# Side-chain swaps in a minibinder against a response regulator domain

A helical tyrosine, with a phenylalanine beside it, marks this site on a response regulatory domain-containing protein from Alphaproteobacteria. The binder was a 91-residue helical minibinder. Nothing was measured in a lab: every structure came from a prediction model, which also judged each effect.

Target, possibly one domain of the protein: MFGAPDLSRHAVLVVEDDYFLASDLIGALQDAGAKVIGPYASETAALKALTLEAPTTAVIDLNLGGGFPQFGIARELRARGIPFHLLTGYESDAIPDDLALARRFRKPVDFGELAKALAEL

Starting binder: MREAFDELGRLIRELVRELENGEIDAEEIFRELLEKASRIPGLPRRFAEMIANDAYYELLAAGSDKEEQAEVLREIFENLERSYEKYRREQ

Co-folded model of the target and the binder:
């Protein structure tokens, strides 16, 4: 039996270039009690933020407006032992083997399911 | 909502011009953006904070190169326009 997600112990890094999606996502995470780090619309900004902040979890979109997925932030999170979930669209079905274990959430995002999954990390 | 995002776009374009002319620096841009965007009627406060936060980290990553800093702000503006266009189509 599942209760409402509680993210009050989490600092969630959000990497997403769709500002309206990001705004809704931030709202849902804050409603669940999370501190939100971001959102960042680029890999460059997200990597800079990791030098200054210490997220406990992350939600990242691999497609940040460049036409090709960017794997640098996911690989950095993995190297730091920070668990994360991926947001995906139709154009980013192929995930490298070293990232294959990350849970994927297809857009449009069910924020309730995402928050619940983050709480389980 | 469209009028608020148009005003935000005008603010960003003005900051790009001031930066290119050497009239302000990247930290001043963050403060100006946060302060002025939060006063735009009809712009949700979360949006103003979100845009300012993204700009802050993008500018930190660009370092002191004024051309790179201006390009960062232009990219943020373009992304805002794309996000709004998508939002409108989905309404």
């Amino acid at each position: 039996m599942f209760g409402a997600p509680d993210l009050s112990r989490h600092a969630v890094l959000v990497v997403e270039d769709d500002y309206f999606l990001a705004s809704d996502l931030i709202g849902a995470l804050q409603d669940a009690g999370a501190k939100v780090i971001g959102p960042y619309a680029s890999e460059t900004a997200a990597l800079k933020a990791l030098t200054l902040e210490a997220p406990t979890t992350a939600v990242i979109d691999l497609n940040l407006g460049g036409g090709f997925p960017q794997f640098g932030i996911a690989r950095e999170l993995r190297a730091r032992g920070i668990p994360f979930h991926l947001l995906t669209g139709y154009e980013s079905d192929a995930i490298p083997d070293d990232l294959a274990l990350a849970r994927r959430f297809r857009k449009p995002v069910d924020f309730g399911e995402l928050a619940k999954a983050l709480a389980e990390l | 909502m469209r009028e608020a995002f148009d005003e935000l776009g005008r603010l960003i374009r003005e900051l790009v011009r001031e930066l290119e002319n050497g009239e302000i620096d990247a930290e001043e841009i963050f403060r100006e953006l946060l302060e002025k965007a939060s006063r735009i009627p009809g712009l949700p406060r979360r949006f103003a904070e979100m845009i300012a936060n993204d700009a802050y980290y993008e500018l930190l990553a660009a370092g002191s190169d004024k051309e790179e800093q201006a390009e960062v702000l232009r990219e943020i503006f373009e992304n805002l326009e794309r996000s709004y266009e998508k939002y409108r189509r989905e309404q």

That tyrosine, the target's Y19, lay against binder helices 3 and 4. Helix 3 also reached the target loop around Y40 and the helix carrying K48. Each trial was built on the best design so far, called the baseline, and every swap was in the binder.

## Trial 1: D54R and E90F

The swaps were D to R at position 54 and E to F at position 90. In helix 3, D54 hydrogen-bonded to target Y19 and the backbone of A41, while E90 in helix 4 had no lasting contact.

Grafting these onto the baseline greatly loosened its predicted grip, leaving no reliable pose. Arginine may have been too long for the aspartate's place, though E90F could have contributed.

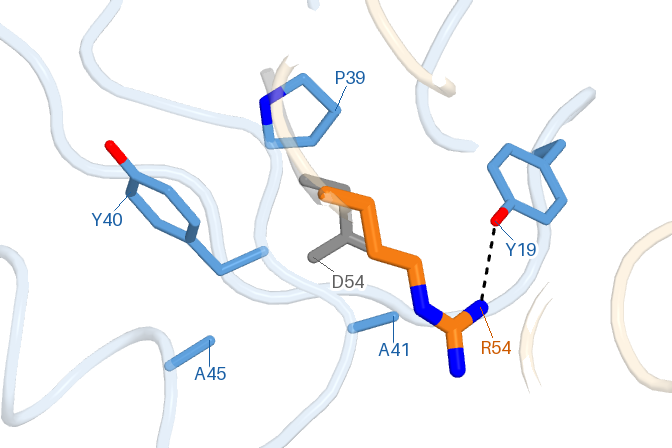
D54R near target Y19, Y40 and A41, with the old side chain gray, the new one orange and target residues blue. Each close-up shows one of several predicted models, with close polar atoms joined by dashes; the description keeps to bonds found in a majority of the models.

## Trial 2: F47W and L60Q

Helix 3 received F to W at position 47 and L to Q at position 60. F47 rested on target Y19, F20 and S23, and L60 on target K48.

What the pair did was sharply reduce predicted binding. The model could not place the binder confidently. Tryptophan's bulk or glutamine's polarity might have disrupted the packing.

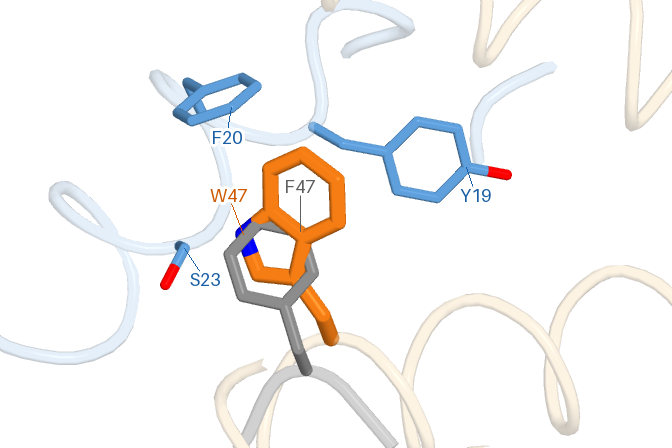
F47W beside target Y19, F20 and S23.

## Trial 3: I51R

The lone swap was I to R at position 51, where the helix 3 isoleucine lay against target Y19.

Think of this as a large downgrade to predicted binding. No trustworthy pose emerged, plausibly because a long, charged side chain suited this snug hydrophobic contact poorly.

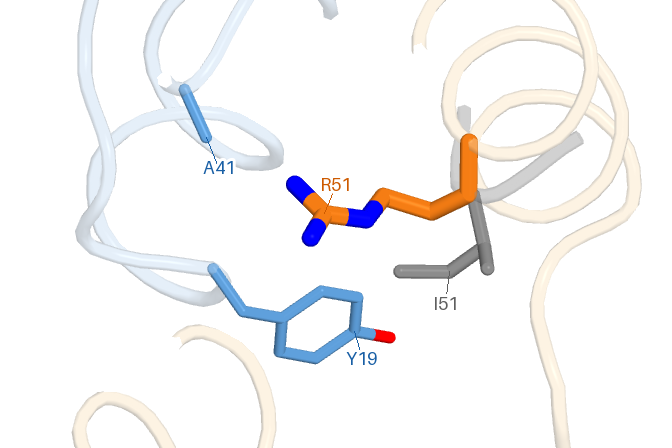
I51R near target Y19 and A41.

## Trial 4: I51V and K86P

This trial combined I to V at position 51 with K to P at position 86. I51 touched target Y19, and K86 in helix 4 formed a salt bridge with target D18.

According to the prediction, the variant bound far worse than the baseline and had no dependable pose. Valine offers less packing surface, while proline removes the charge and tends to break helices. Either could have been responsible.

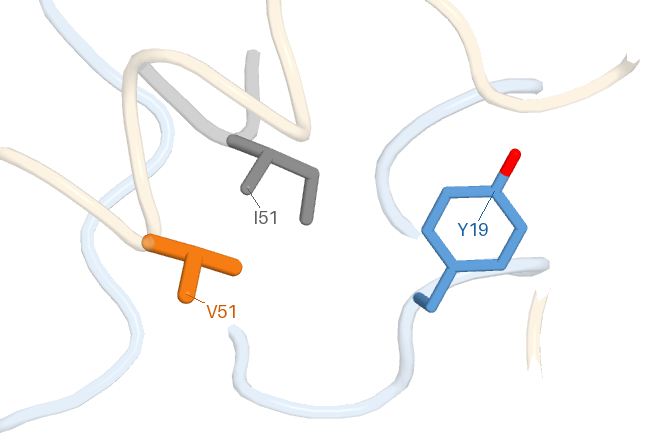
I51V beside target Y19.

## Trial 5: I51M and N53R

The swaps were I to M at position 51 and N to R at position 53. I51 met target Y19, whereas N53, also in helix 3, only grazed target G38, P39 and Y40.

Grafting them in weakened the modelled grip severely, and the pose became uncertain. Methionine is hydrophobic but unbranched, so shape may have mattered at position 51, although the arginine confounded that reading.

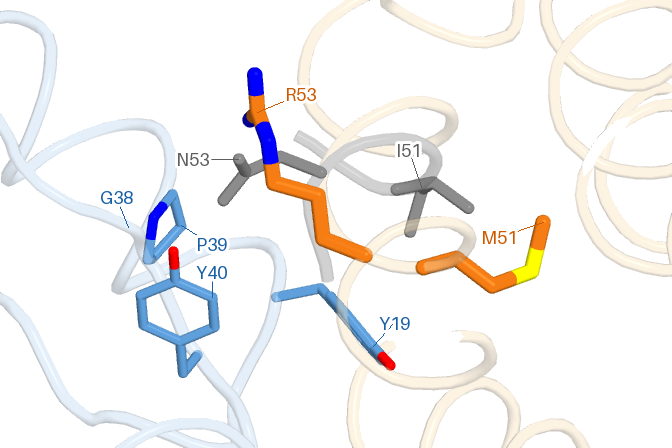
N53R and I51M near target Y19, G38, P39 and Y40.

## Trial 6: Y57F and S83N

Here the swaps were Y to F at position 57 and S to N at position 83. Y57 in helix 3 packed against target Y40, K48, A49 and L52 and hydrogen-bonded to target E53. S83 in helix 4 hydrogen-bonded to the target backbone at D17 and Y19 and touched Y19 and F20.

Together they boosted predicted binding, and both entered the baseline. F57 gave up the hydrogen bond but added target A45 to its packing. N83 kept the backbone bonds and now lay against target D18 and F20. Binder D54 gained contact with target Y40, while binder A61 and N79 lost some packing. A plain ring may have suited the largely nonpolar patch, or the amide may have fitted the backbone better; the trial could not separate them.

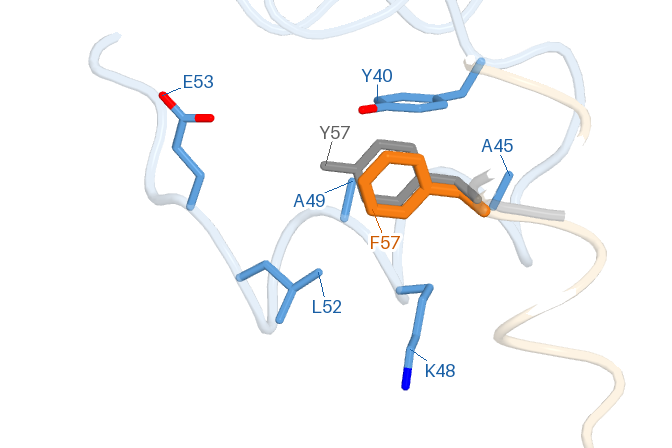
Y57F among target Y40, A45, K48, A49, L52 and E53.

## Trial 7: N53S and D54I

Next came N to S at position 53 and D to I at position 54. N53 skimmed the target loop, while D54 hydrogen-bonded to target Y19 and A41 and packed against Y40 and A41.

Think of the pair as neutral for predicted binding; the baseline stayed. S53 had no steady contact, and I54 packed on target Y19 and P39. Binder E58 gained hydrogen bonds to the target backbone at A41 and S42, while binder F57 lost target A45 and K48. The new contacts may have offset the lost ones.

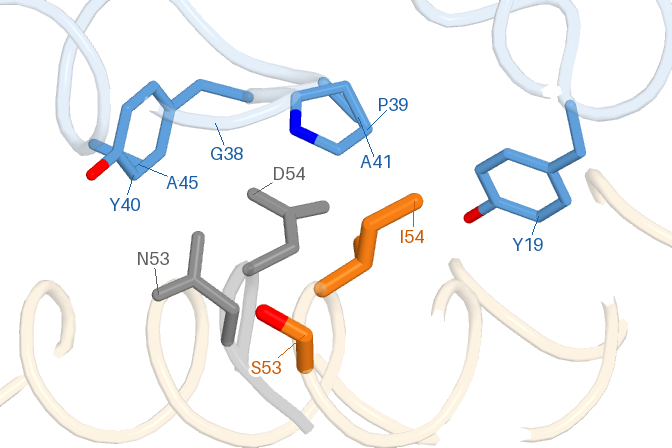
D54I and N53S near target Y19, P39, Y40 and A41.

## Trial 8: N53I

This swap was N to I at position 53, which lightly brushed target G38, P39 and Y40.

According to the prediction, the variant bound far worse than the baseline, with no convincing pose. Such slight contacts did not explain so large a drop.

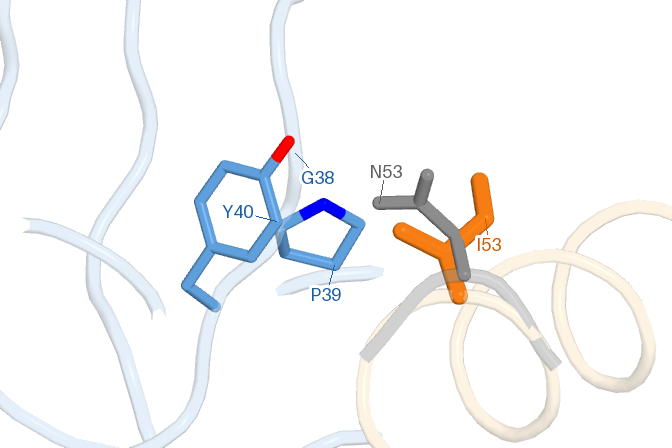
N53I beside target G38, P39 and Y40.

## Trial 9: F5Y and F47L

The swaps were F to Y at position 5 and F to L at position 47. In this baseline, F5 in helix 1 touched target F20, and F47 touched target Y19, F20 and S23.

Grafting both onto the baseline loosened its predicted grip. Y5 no longer held target F20, and L47 kept Y19 and F20 but lost S23. Either loss could have mattered.

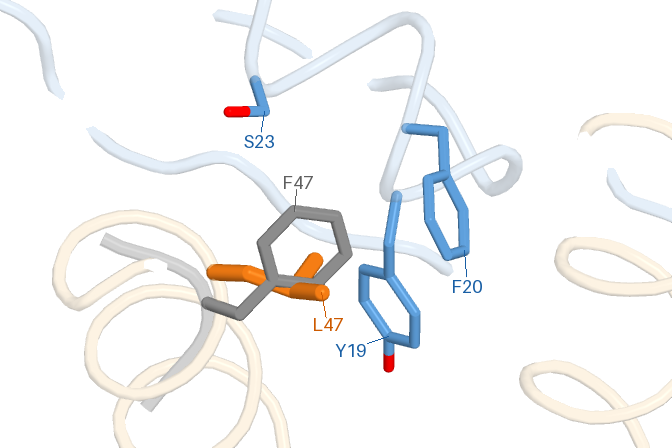
F47L beside target Y19, F20 and S23.

## Trial 10: D54G

The swap was D to G at position 54, whose aspartate linked target Y19 to the loop at Y40 and A41.

What this did was reduce predicted binding. G54 made only glancing contact with target Y19 and P39. Binder E58 and F57 shifted their contacts much as in trial 7, but without isoleucine's packing. This suggested that position 54 needed to fill its space, though glycine may also have weakened the helix.

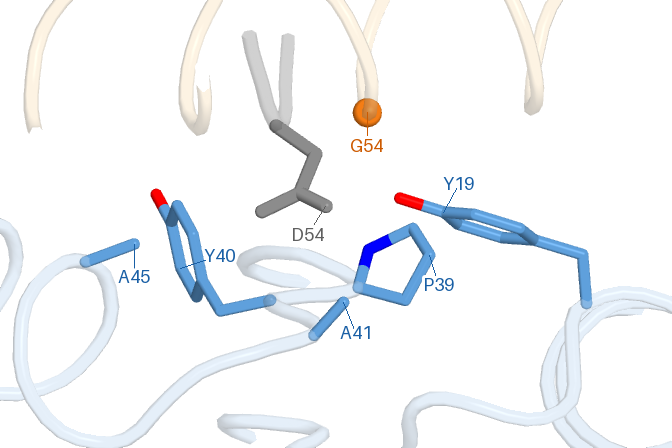
D54G near target Y19, P39, Y40 and A41.

## Trial 11: F47L

F to L at position 47 was now tried alone, replacing the ring that met target Y19, F20 and S23.

Think of it as a neutral swap for predicted binding; F47 was retained. Leucine still packed against target Y19 and F20, which apparently sufficed. That pointed to F5Y, alone or in combination, as the likelier problem in trial 9.

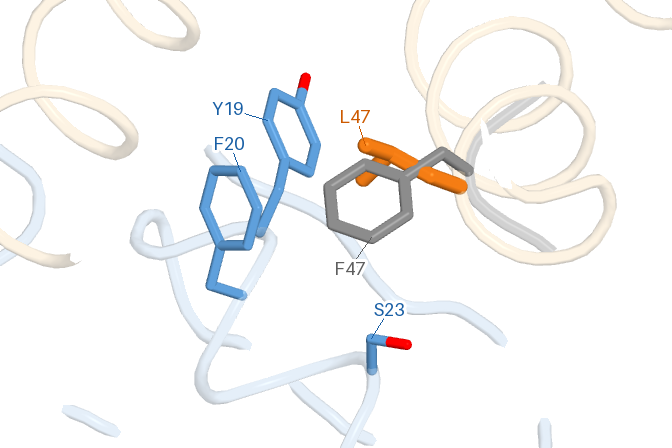
F47L with target Y19, F20 and S23.

## Trial 12: F5E and L60Y

This trial paired F to E at position 5 with L to Y at position 60. F5 lay against target F20, and L60 against target K48.

According to the prediction, the variant bound much more weakly than the baseline and could not be placed reliably. A charge beside target F20 was a plausible cause, consistent with trial 9, but the bulkier Y60 could not be excluded.

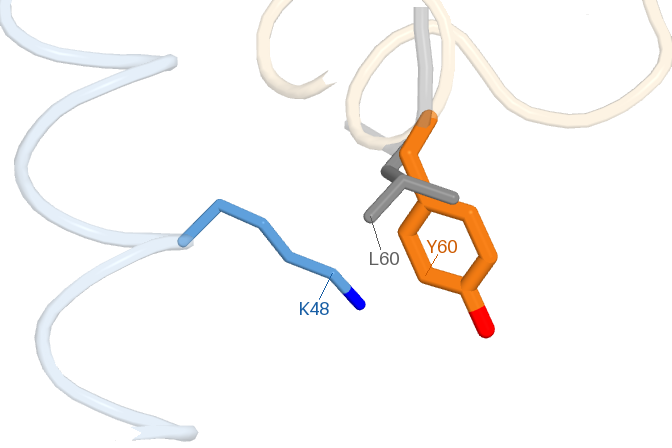
L60Y beside target K48, with the variant laid onto the earlier design's pose.

## Trial 13: F47H and F57N

The swaps were F to H at position 47 and F to N at position 57. F47 sat against target Y19, F20 and S23, and F57 against target Y40, A45, K48, A49 and L52.

Grafting these in greatly loosened the computed grip, and no credible pose remained. Both made a hydrophobic contact more polar, probably costing packing, but their shares were unknown.

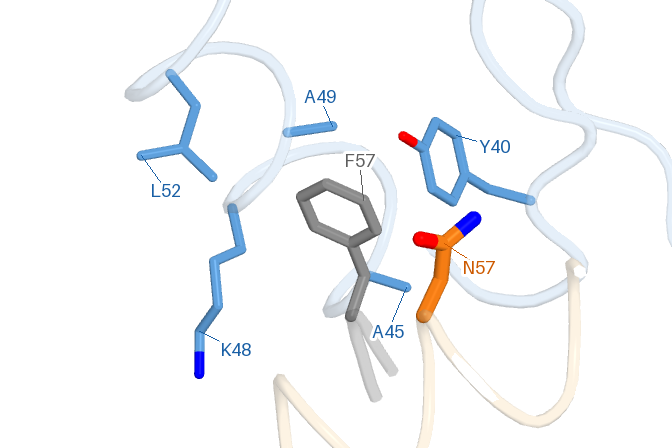
F57N among target Y40, A45, K48, A49 and L52.

## Trial 14: R45P

The swap was R to P at position 45, a residue in the loop before helix 3 with no persistent target contact.

What it did was boost predicted binding, and it joined the baseline. The backbone of P45 hydrogen-bonded to target S23. Binder M1 and P44 now touched target F20 while binder Y84 left it, and binder A61 regained target K48. Proline restricts backbone motion, so it may have held the loop in a favorable shape.

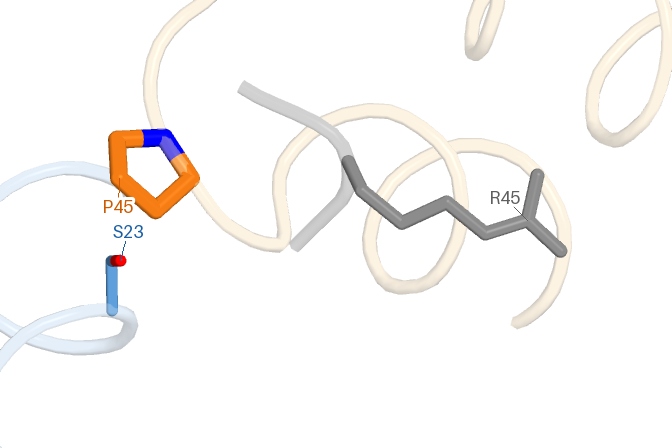
R45P near target S23, with the old binder laid onto the new pose.

## Trial 15: V72A and F77A

Helix 4 received V to A at position 72 and F to A at position 77. Neither residue had a steady contact with the target.

Think of the pair as an upgrade to predicted binding; both were carried forward. The alanines made no steady contact either, so the interface did not explain the gain. Alanine favors helices and might have altered the binder's own packing.

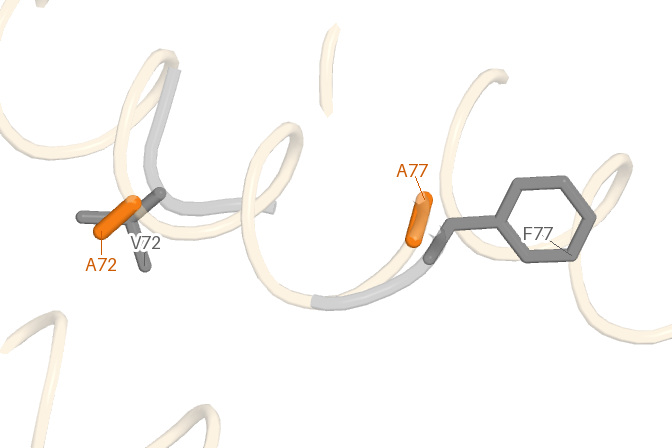
V72A and F77A, with no target residue close enough to be drawn.

## Trial 16: N83Y

The swap was N to Y at position 83. N83 hydrogen-bonded to the target backbone at D17 and Y19 and packed against D18, Y19 and F20.

According to the prediction, this variant bound far worse than the baseline, without a settled pose. Serine and asparagine had both reached that backbone, and tyrosine was probably too large to do so.

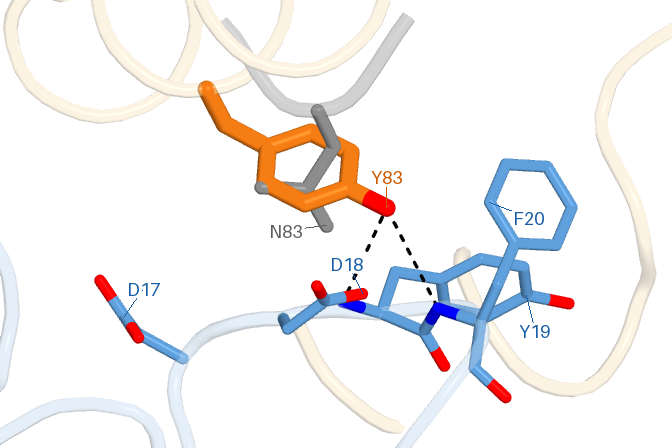
N83Y near target D17, D18, Y19 and F20.

## Trial 17: N53I

N to I at position 53 was repeated on the updated baseline, where N53 still grazed target G38, P39 and Y40.

Grafting it in left the predicted grip about the same, and it was not kept. I53 brushed the same residues. Since trial 8, the baseline had acquired P45, A72 and A77, so the effect apparently depended on the rest of the binder.

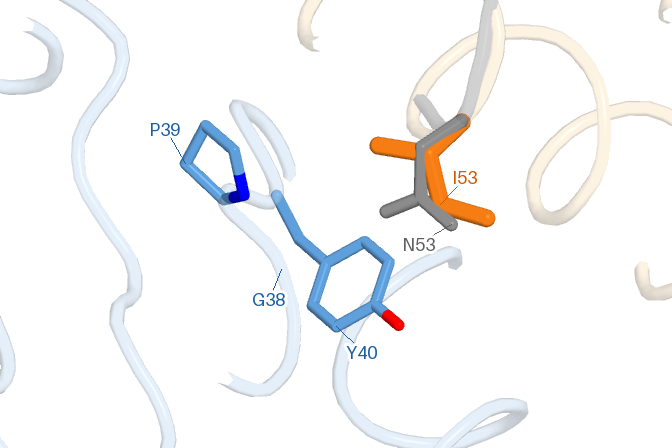
N53I with target G38, P39 and Y40.

## Trial 18: Y87F

The swap was Y to F at position 87, where the helix 4 tyrosine rested on target F20.

What it did was leave predicted binding essentially as it was, so Y87 stayed. F87 made the same contact, suggesting that the hydroxyl contributed little.

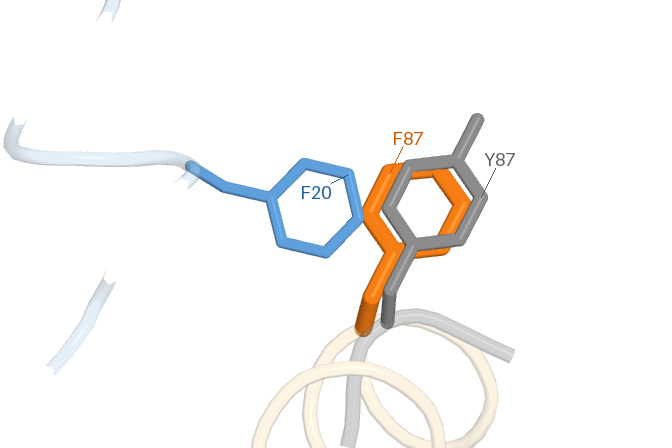
Y87F beside target F20.

## What this target wants

The best design was the baseline from trial 15, carrying R45P, Y57F, V72A, F77A and S83N. It was predicted to bind far better than the start, with a confidently modelled interface.

Final binder: MREAFDELGRLIRELVRELENGEIDAEEIFRELLEKASRIPGLPPRFAEMIANDAYFELLAAGSDKEEQAEALREIAENLERNYEKYRREQ

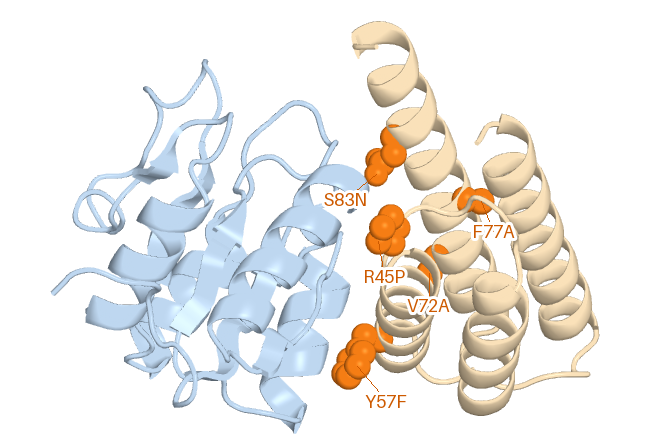
The final complex, with the target pale blue, the binder pale orange and side chains that differ from the start as orange spheres.

The predictions favored hydrophobic cover for target Y19 and F20: isoleucine at binder position 51, phenylalanine or leucine at 47, phenylalanine at 5 and an aromatic ring at 87. Binder M50 and L80 also packed on target Y19 but were never varied. Toward target Y40 and K48, the best design used phenylalanine at 57 and leucine at 60, neither tested alone.

At position 54 they favored a medium-sized side chain, either hydrogen-bonding aspartate or, alongside S53, isoleucine. They also favored a small polar residue at 83 to reach the target backbone, proline at 45 and the alanine pair at 72 and 77. Binder K86 kept its salt bridge to target D18.

The clearest things to avoid were arginine at 51, glycine at 54 and tyrosine at 83. Isoleucine at 53 was risky depending on the background. Paired swaps also cautioned, less firmly, against polar replacements in the hydrophobic contacts, extra bulk at 47 or 54, and proline within helix 4.